Designing an antibody Fv against a flavodoxin-like protein

The target is a flavodoxin-like domain-containing protein from Methanomicrobiales.

Target sequence, whose residues appear without a prefix: MNLTIICASYTGTTYGIAEQIRNACGGEIIEIQSKDLLSRFVAFMARHSPGMNVRDTGSQPDNIDLSESDLVVIGTPVWGGKPVPAIRKALVALTGCRGKRAVIFATCGEKAGTTLQVLEKDLAAKGMIITGQFSLSKKEIEDGTLVAALIAKVQEEADKA

Starting Fv, with heavy (H:) and light (L:) chains each numbered sequentially: VH: QVQLVQSGAEVKKPGASVKVSCKAFGYTFTNFTIHWVRQAPGQGLEWVGWIDPKNGKTNYAQKFQGRVTMTRDTSISTAYMELSRLRSDDTAVYYCARGFVNGIGLGIWGQGTMVTVSS VL: DIQMTQSPSSVSASVGDRVTIACRASESISNYLNWYQQRPGKAPQLLIYAADILRSGVPSRFSGSGSGTDFTLTINSLQPEDFATYYCQQSSRDPYTFGGGTKLEIK

Backbone model:
């Protein structure tokens, strides 16, 4: 069973959840980050939340080959009620994914807006089957119940032959 | 496929001990806890405890403390539950089930092992 | 220990009916509530975890709701294969505890 986790993360919240999934279920993490969006995010944070750490470890590959993956997890922060643009670009770059199952999640302050619907549409256009979707507010992440449920859904899908 | 396969039925006298085995297939045995749950005939489900196969740590329901011992052999992906000083009200089907991340239900169950305690 | 009170203990219903089963925890368990189906002679099967998340392969006529102490399993448009005993179970902390069960009989 080969699990691939694809996520964008700027403050580390989304990446932290991806790590929890990897620690429990195995697999590899592909961290998506546009240099342009990172620079604009850093400038925004310098003005509005100085001293907060920002992740700079992701990349924006032109192709993400999922032919060897059996299960895919997609995670994104919510910006303006939508997925981070870099994750949408990464979804366009997916190959080898037709007929494969995906579990999706979004991390937000309070509301995810249309984020999960946008991800679902983008992934369906690639021929993928969405088997679980999770909206994770800051409060829900702190509570932990829905993060545990997300990880359980991923393991449930991984248990299938 | 992911599955748990248990040892066969046992008939025991009061005062004896029984050891039930649970062999795991299709997943990494040391990544998940094994829970034991029993069900007396016509009755509900009763949690006995769990073992963490990675380190052998256990936690038992108070009712069974001092009478139950859970062990494992990681080389053959097998968990064991031993219940001592058996009495007639220990007659039940004993299930093993794979535990998962904190607070989530038991998704993979063995077929059950009937233990009958009679004089 | 957290006590789980399940009601009713049995229910008789016709194919196509809507059936609701209640489960109450003696103290808050957040969303750590699971539902199992057990057919005669078989091991329990997990239907719903985290109060309202359906396991893969469970028909959409099953749903769960609730948080804290009060939880509900609902079966919409009951089918003959739904004849079974249903258990709620908390997994908030050890020891895991089960409700007393609800036997669903099809008329």
């Amino acid at each position: 069973m080969n699990l691939t986790i694809i996520c964008a993360s700027y403050t580390g919240t989304t990446y932290g959840i991806a790590e929890q999934i990897r620690n429990a279920c195995g697999g590899e993490i592909i961290e998506i980050q546009s240099k342009d969006l990172l620079s604009r995010f850093v400038a925004f944070m310098a003005r509005h939340s100085p001293g907060m750490n920002v992740r700079d470890t992701g990349s924006q590959p032109d192709n993400i080959d999922l032919s060897e993956s059996d299960l895919v997890v997609i995670g994104t922060p919510v910006w303006g009620g939508k997925p981070v643009p870099a994750i949408r670009k990464a979804l366009v770059a997916l190959t080898g994914c037709r007929g494969k199952r995906a579990v999706i999640f979004a991390t937000c302050g309070e509301k995810a807006g249309t984020t999960l619907q946008v991800l679902e549409k983008d992934l369906a256009a690639k021929g993928m089957i969405i088997t679980g979707q999770f909206s994770l507010s800051k409060k829900e992440i702190e509570d932990g119940t829905l993060v545990a449920a997300l990880i359980a859904k991923v393991q449930e899908e991984a248990d299938k032959a | 496929q992911v599955q748990l396969v248990q040892s066969g039925a046992e008939v025991k006298k009061p005062g004896a001990s029984v050891k039930v085995s649970c062999k795991a297939f299709g997943y990494t045995f040391t990544n998940f806890t094994i829970h034991w749950v029993r069900q007396a005939p016509g009755q509900g489900l009763e949690w006995v405890g769990w073992i963490d196969p990675k380190n052998g740590k256990t936690n038992y329901a108070q009712k069974f403390q001092g009478r139950v011992t859970m062990t494992r052999d990681t080389s053959i992906s097998t968990a064991y539950m031993e219940l001592s000083r058996l009495r007639s009200d220990d007659t039940a089907v004993y299930y093993c089930a794979r535990g998962f991340v904190n607070g989530i239900g038991l998704g993979i169950w063995g077929q059950g092992t009937m233990v009958t305690v009679s004089s | 220990d957290i006590q789980m009170t399940q009601s009713p203990s049995s229910v008789s219903a016709s194919v196509g009916d809507r059936v609701t089963i209640a489960c109450r925890a003696s103290e808050s368990i957040s969303n750590y509530l699971n539902w199992y189906q057990q057919r005669p002679g078989k091991a329990p099967q997990l239907l719903i975890y985290a109060a309202d998340i359906l396991r893969s392969g469970v028909p959409s006529r099953f749903s769960g709701s609730g948080s804290g102490t009060d939880f509900t399993l609902t079966i919409n448009s009951l089918q003959p294969e739904d004849f079974a005993t249903y258990y709620c179970q908390q997994s908030s902390r050890d020891p895991y505890t089960f409700g007393g069960g609800t036997k669903l009989e099809i008329k």

All structures and binding outcomes here come from computation, and none has been measured.

1. H:R98, at the base of CDR-H3, forms a salt bridge with the target's D159. Would H:R98K count as an affinity-maturing mutation? No, it sharply erodes predicted affinity. The candidate has no reliable pose to inspect. Lysine keeps the positive charge, so the bridge probably also depends on arginine's reach and its flat, hydrogen-bonding guanidinium group.

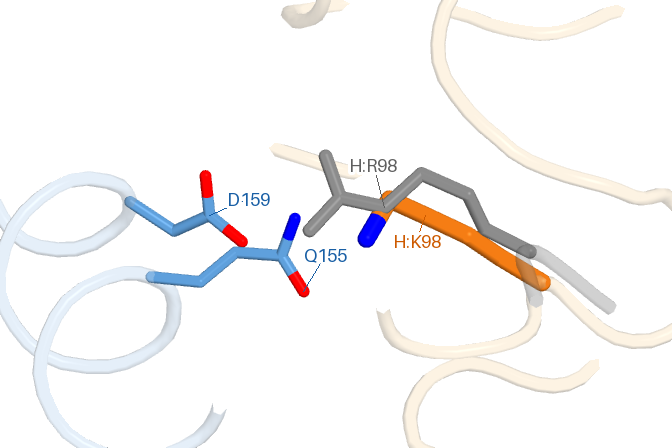
H:R98K beside Q155 and D159, with the old side chain gray, the new one orange and target residues blue. Here and below, any dashes link polar atoms that lie close in one sampled model; a bond that most other predictions lack is treated as absent in the text.

2. H:R98N puts a short, neutral amide in place of the same partner for D159. Which way does binding move? Steeply downward, by prediction, and again the complex is uncertain. Asparagine presumably lacks both the charge and the length to stand in for arginine.

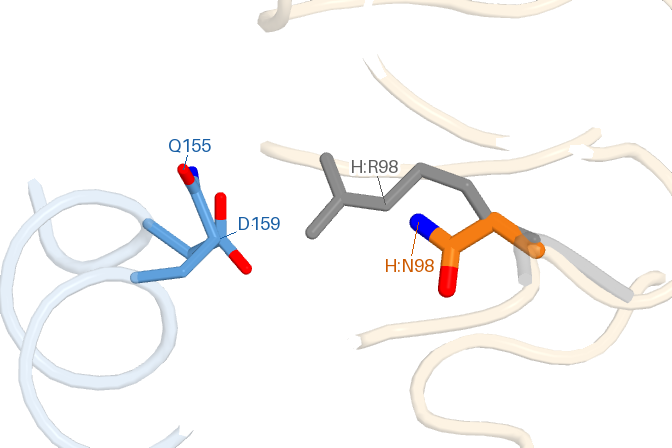
H:R98N laid onto the earlier design's pose, with Q155 and D159.

3. In CDR-L2, L:S56 hydrogen-bonds to K160 and, through its backbone, to E156. Does L:S56E do anything to binding at all? Yes, it greatly weakens modelled binding. No dependable pose emerges. Glutamate could in principle pair with K160, but it may be too large here, or be repelled by E156 and E157.

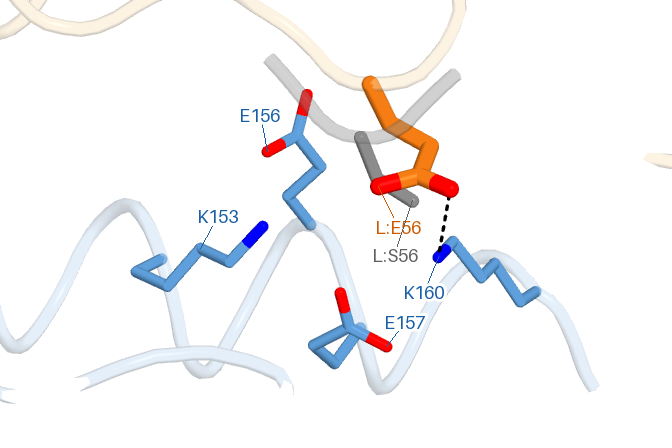
L:S56E with K153, E156, E157 and K160.

4. H:F32 in CDR-H1 rests against Q155. Would H:F32Y strengthen the binder's grip? No, the predicted grip is far weaker, and the Fv cannot be placed with confidence. The only addition is a hydroxyl, which suggests that the ring's tip has little room or little tolerance for a polar group.

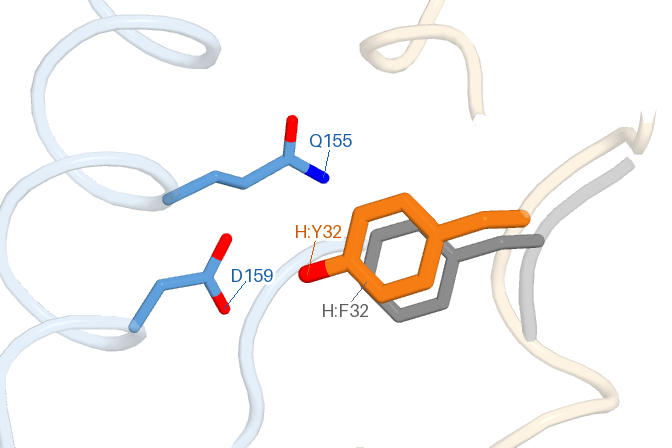
H:F32Y with Q155 and D159.

5. The framework residue L:Y49 lies against A152 and hydrogen-bonds to E156 and the backbone of K153. Would L:Y49W disrupt binding? Yes, computed binding is severely disrupted, with no trustworthy pose. The bulkier indole probably cannot reproduce the bonds made by tyrosine's hydroxyl.

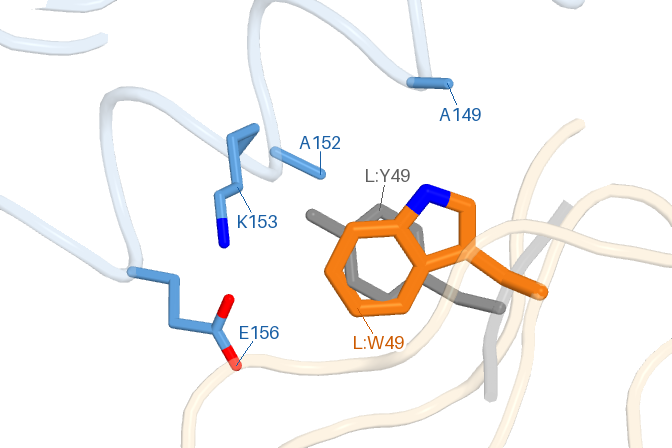
L:Y49W with A149, A152, K153 and E156.

6. H:F100 in CDR-H3 nestles against I151, A152 and Q155. Would H:F100H make a stronger or weaker binder? Much weaker, the prediction says, and it leaves the binding geometry unresolved. A smaller, more polar ring is likely a poor match for this largely hydrophobic stretch of helix.

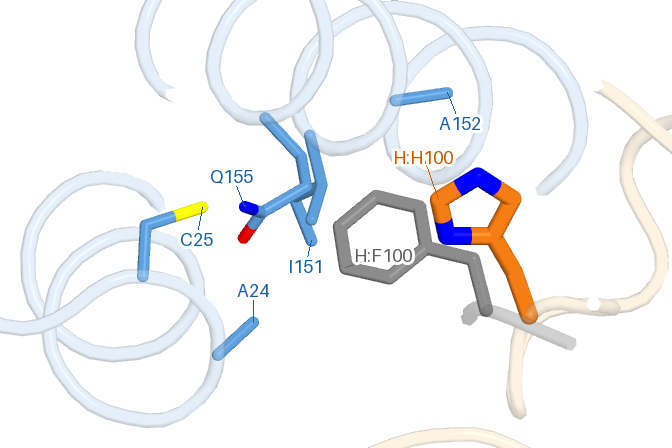
H:F100H with A24, C25, I151, A152 and Q155.

7. H:F32L swaps the ring that touches Q155 for a branched aliphatic side chain. Would this mature affinity? No, predicted affinity stays about flat, and the starting design remains the running best. Leucine still meets Q155, while H:V101 gains contact with A152 and L:S30 loses its hydrogen bond to T145. Taken with the tyrosine result, this suggests that nonpolar contact matters more here than aromaticity.

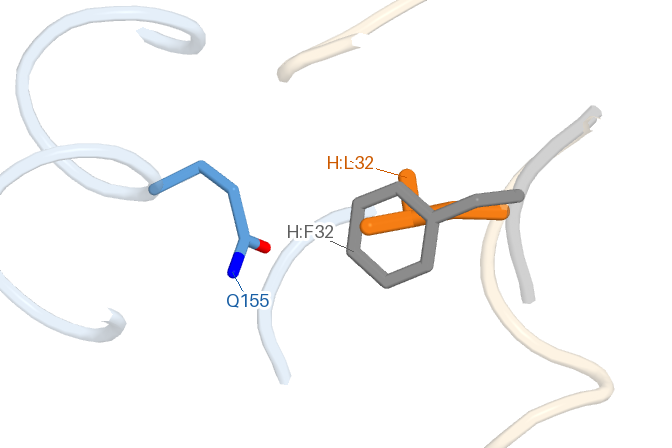
H:F32L with Q155.

8. L:Y49F removes the hydroxyl from the tyrosine that contacts A152, K153 and E156. In which direction does binding go? Far downward in the model, which finds no convincing pose. Since the ring is retained, the hydrogen bonds to E156 and the K153 backbone are the likely loss.

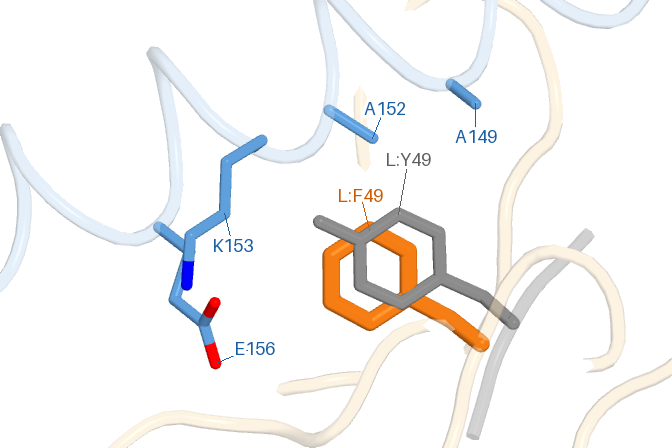
L:Y49F with A149, A152, K153 and E156.

9. H:N102 in CDR-H3 only grazes A148. Does H:N102K affect binding at all? Yes, it strengthens predicted binding, and this candidate becomes the running best. Lysine also just brushes A148, but H:F100 now reaches A24 and C25, and H:I104 reaches A149. L:S30 loses its bond to T145. The benefit may be indirect, through a better-seated loop or added positive charge near an acid-rich site.

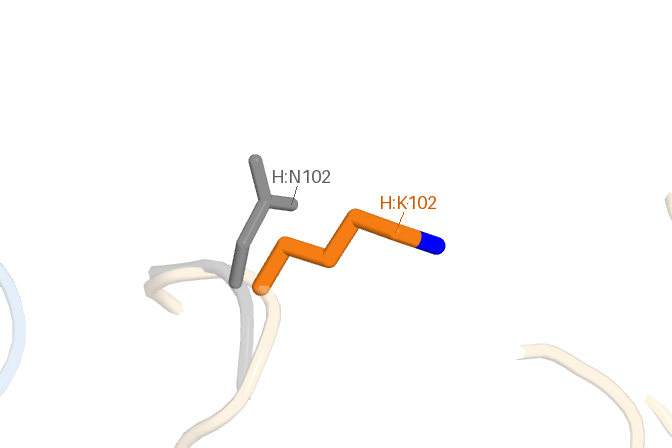
H:N102K, with no target residue close enough to be drawn.

10. In the running best, L:S30 of CDR-L1 hydrogen-bonds to D143. Would L:S30N tighten the grip? No, modelled binding stays roughly where it was, so serine is kept. Asparagine makes only glancing contact with D143 and T145, and H:I104 loses touch with A149. The serine's hydrogen bond seems to contribute little.

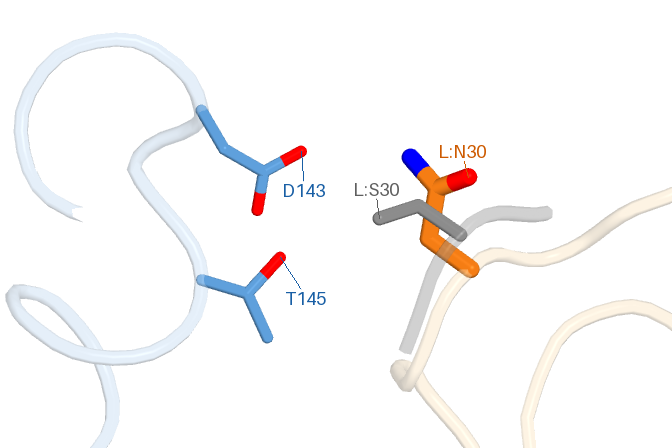
L:S30N with D143 and T145.

11. L:R55 in CDR-L2 has only marginal contact with K153 and E156. Would L:R55N disrupt binding? Yes, the predicted disruption is severe, and no reliable complex results. Such light contacts do not explain the drop, though arginine may attract E156 from a distance or support the loop's shape.

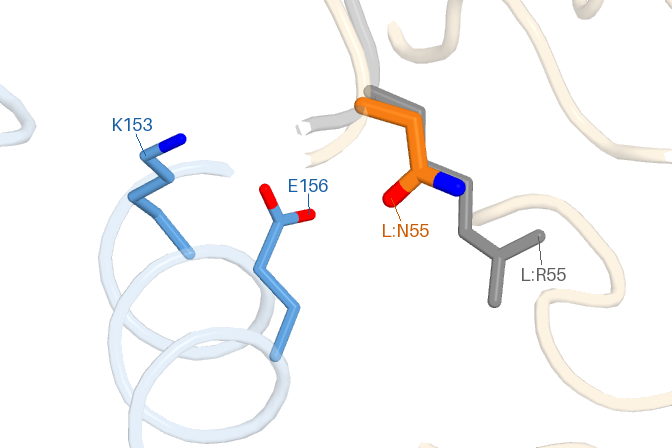
L:R55N with K153 and E156.

12. L:Y32 in CDR-L1 leans on T145. With L:Y32R, is the binder stronger or weaker? Stronger, as computed, and the mutation joins H:N102K in the running best. Arginine stays against T145 and adds hydrogen bonds to it and to the backbone of D143. A long, flexible hydrogen-bond donor appears to suit this polar spot at the start of the target's last helix.

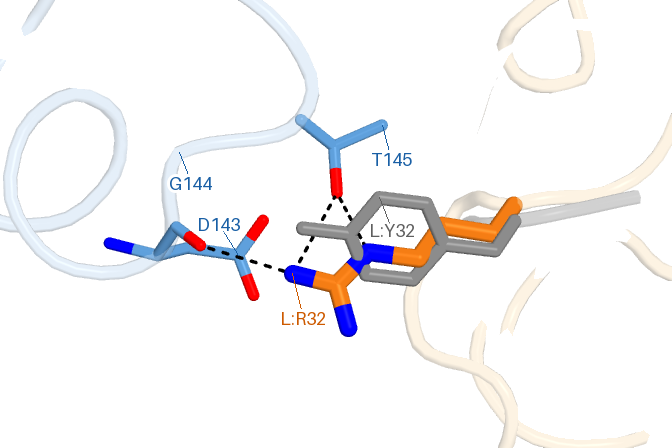
L:Y32R with D143, G144 and T145.

13. L:S56 now sits against E156, keeping its backbone bond there while also hydrogen-bonding to E156 and E157 through its side chain. Would L:S56W be an affinity-maturing mutation? No, expected affinity erodes badly. Tryptophan lies against K160 without any of those bonds, and L:Y49 loses its bond to the K153 backbone. The large ring probably keeps the loop from seating closely.

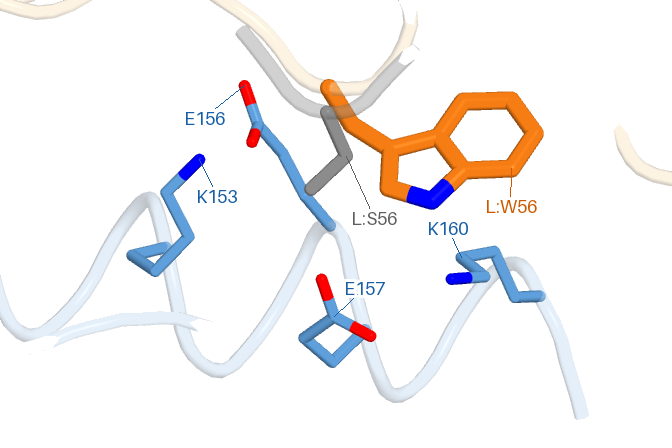
L:S56W with K153, E156, E157 and K160.

14. In the running best, L:Y49 touches A149 and A152 and still bonds to E156 and the K153 backbone. Which way does L:Y49F move binding in this setting? Sharply downward again, by prediction. Phenylalanine retains only the A149 contact. The L:L54 backbone loses its bond to K153, H:V101 leaves I151, and L:S56 trades its bond with E157 for one with K160. The hydroxyl seems to anchor neighbouring contacts as well as its own.

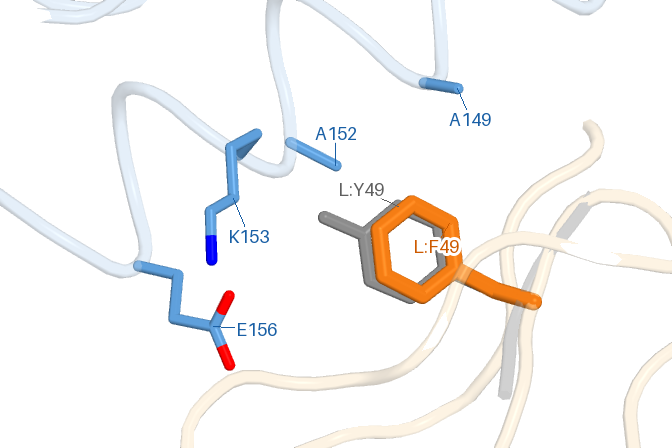
L:Y49F with A149, A152, K153 and E156.

15. L:S56K replaces the serine bonded to E156 and E157 with a long, positive side chain. Does it do anything to binding? Yes, it drastically weakens computed binding and leaves the pose in doubt. With glutamate, tryptophan and lysine all faring poorly, serine's small size and close hydrogen bonding likely matter more than charge.

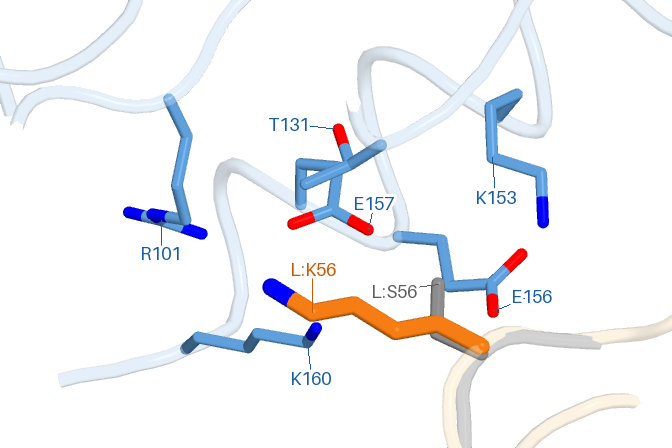
L:S56K laid onto the earlier design's pose, with target residues including K153, E156, E157 and K160.

16. H:V101 in CDR-H3 is in contact with A148 and I151. Would H:V101M strengthen the grip? No, it weakens the predicted grip, so valine stays. Methionine touches the same residues and L:S56 gains a bond to K160, but H:F100 loses C25 and L:S30 loses its bond to D143. The longer side chain may nudge its neighbours out of place.

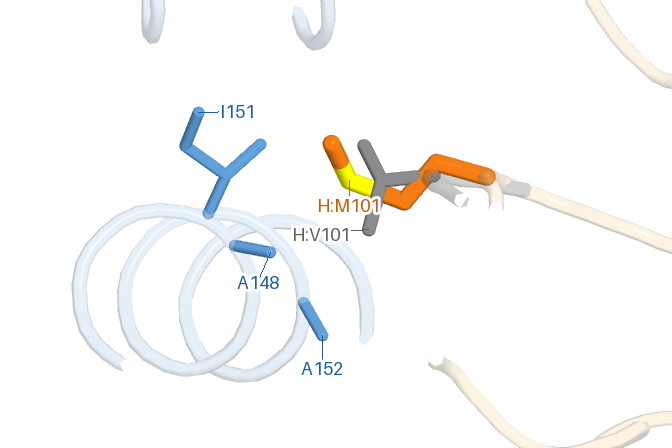
H:V101M with A148, I151 and A152.

17. L:N31 in CDR-L1 rests on T145. Would L:N31K disrupt binding? No, it enhances modelled binding and is carried into the running best. Lysine hardly meets T145, while L:S56 switches a hydrogen bond from E157 to K160. These contacts do not account for the gain, although longer-range attraction to acidic residues such as D143 might.

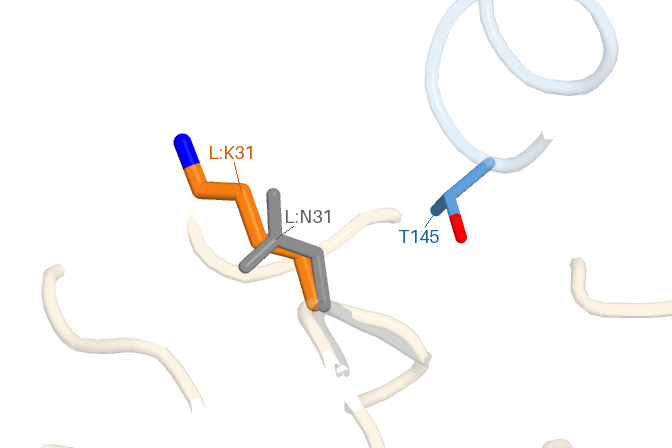
L:N31K with T145.

The best design overall combines H:N102K, L:Y32R and L:N31K. It is predicted to bind far better than the start, with a confidently modelled interface.

Final sequence: VH: QVQLVQSGAEVKKPGASVKVSCKAFGYTFTNFTIHWVRQAPGQGLEWVGWIDPKNGKTNYAQKFQGRVTMTRDTSISTAYMELSRLRSDDTAVYYCARGFVKGIGLGIWGQGTMVTVSS VL: DIQMTQSPSSVSASVGDRVTIACRASESISKRLNWYQQRPGKAPQLLIYAADILRSGVPSRFSGSGSGTDFTLTINSLQPEDFATYYCQQSSRDPYTFGGGTKLEIK

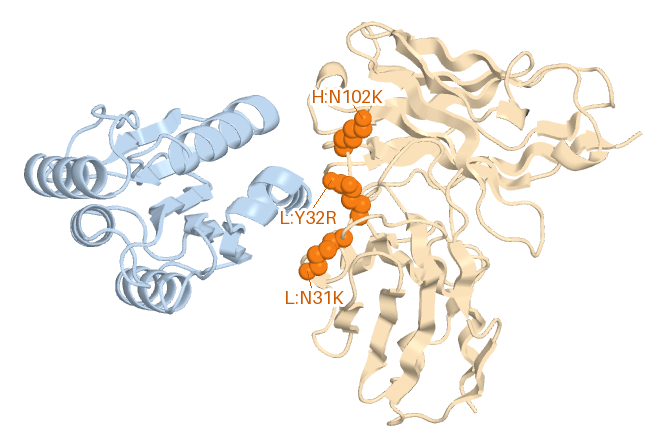
The whole final complex, with the target pale blue, the binder pale orange and side chains that differ from the start as orange spheres.

The predictions favor a binder that follows the target's last helix, with nonpolar side chains along its middle. H:F100, H:V101 and H:I104 together cover A148, A149, I151 and A152, and the phenylalanine also reaches A24, C25 and Q155. Either phenylalanine or leucine serves at H:32 against Q155.

Around that patch, they favor specific polar partners: arginine at H:98 for D159, tyrosine at L:49 for E156 and the K153 backbone, and arginine at L:55 and a small serine at L:56 beside E156. At the other end, arginine at L:32 bonds to T145 and, in the final model, forms a salt bridge with D143. Lysines at the peripheral positions H:102 and L:31 help despite little direct contact, perhaps electrostatically.

Positive charge alone is not enough, as lysine at H:98 and L:56 suggests. The predictions also argue against enlarging L:S56 or H:V101, removing the L:Y49 hydroxyl, replacing H:R98 or L:R55 with a short amide, and putting more polar rings at H:32 or H:100.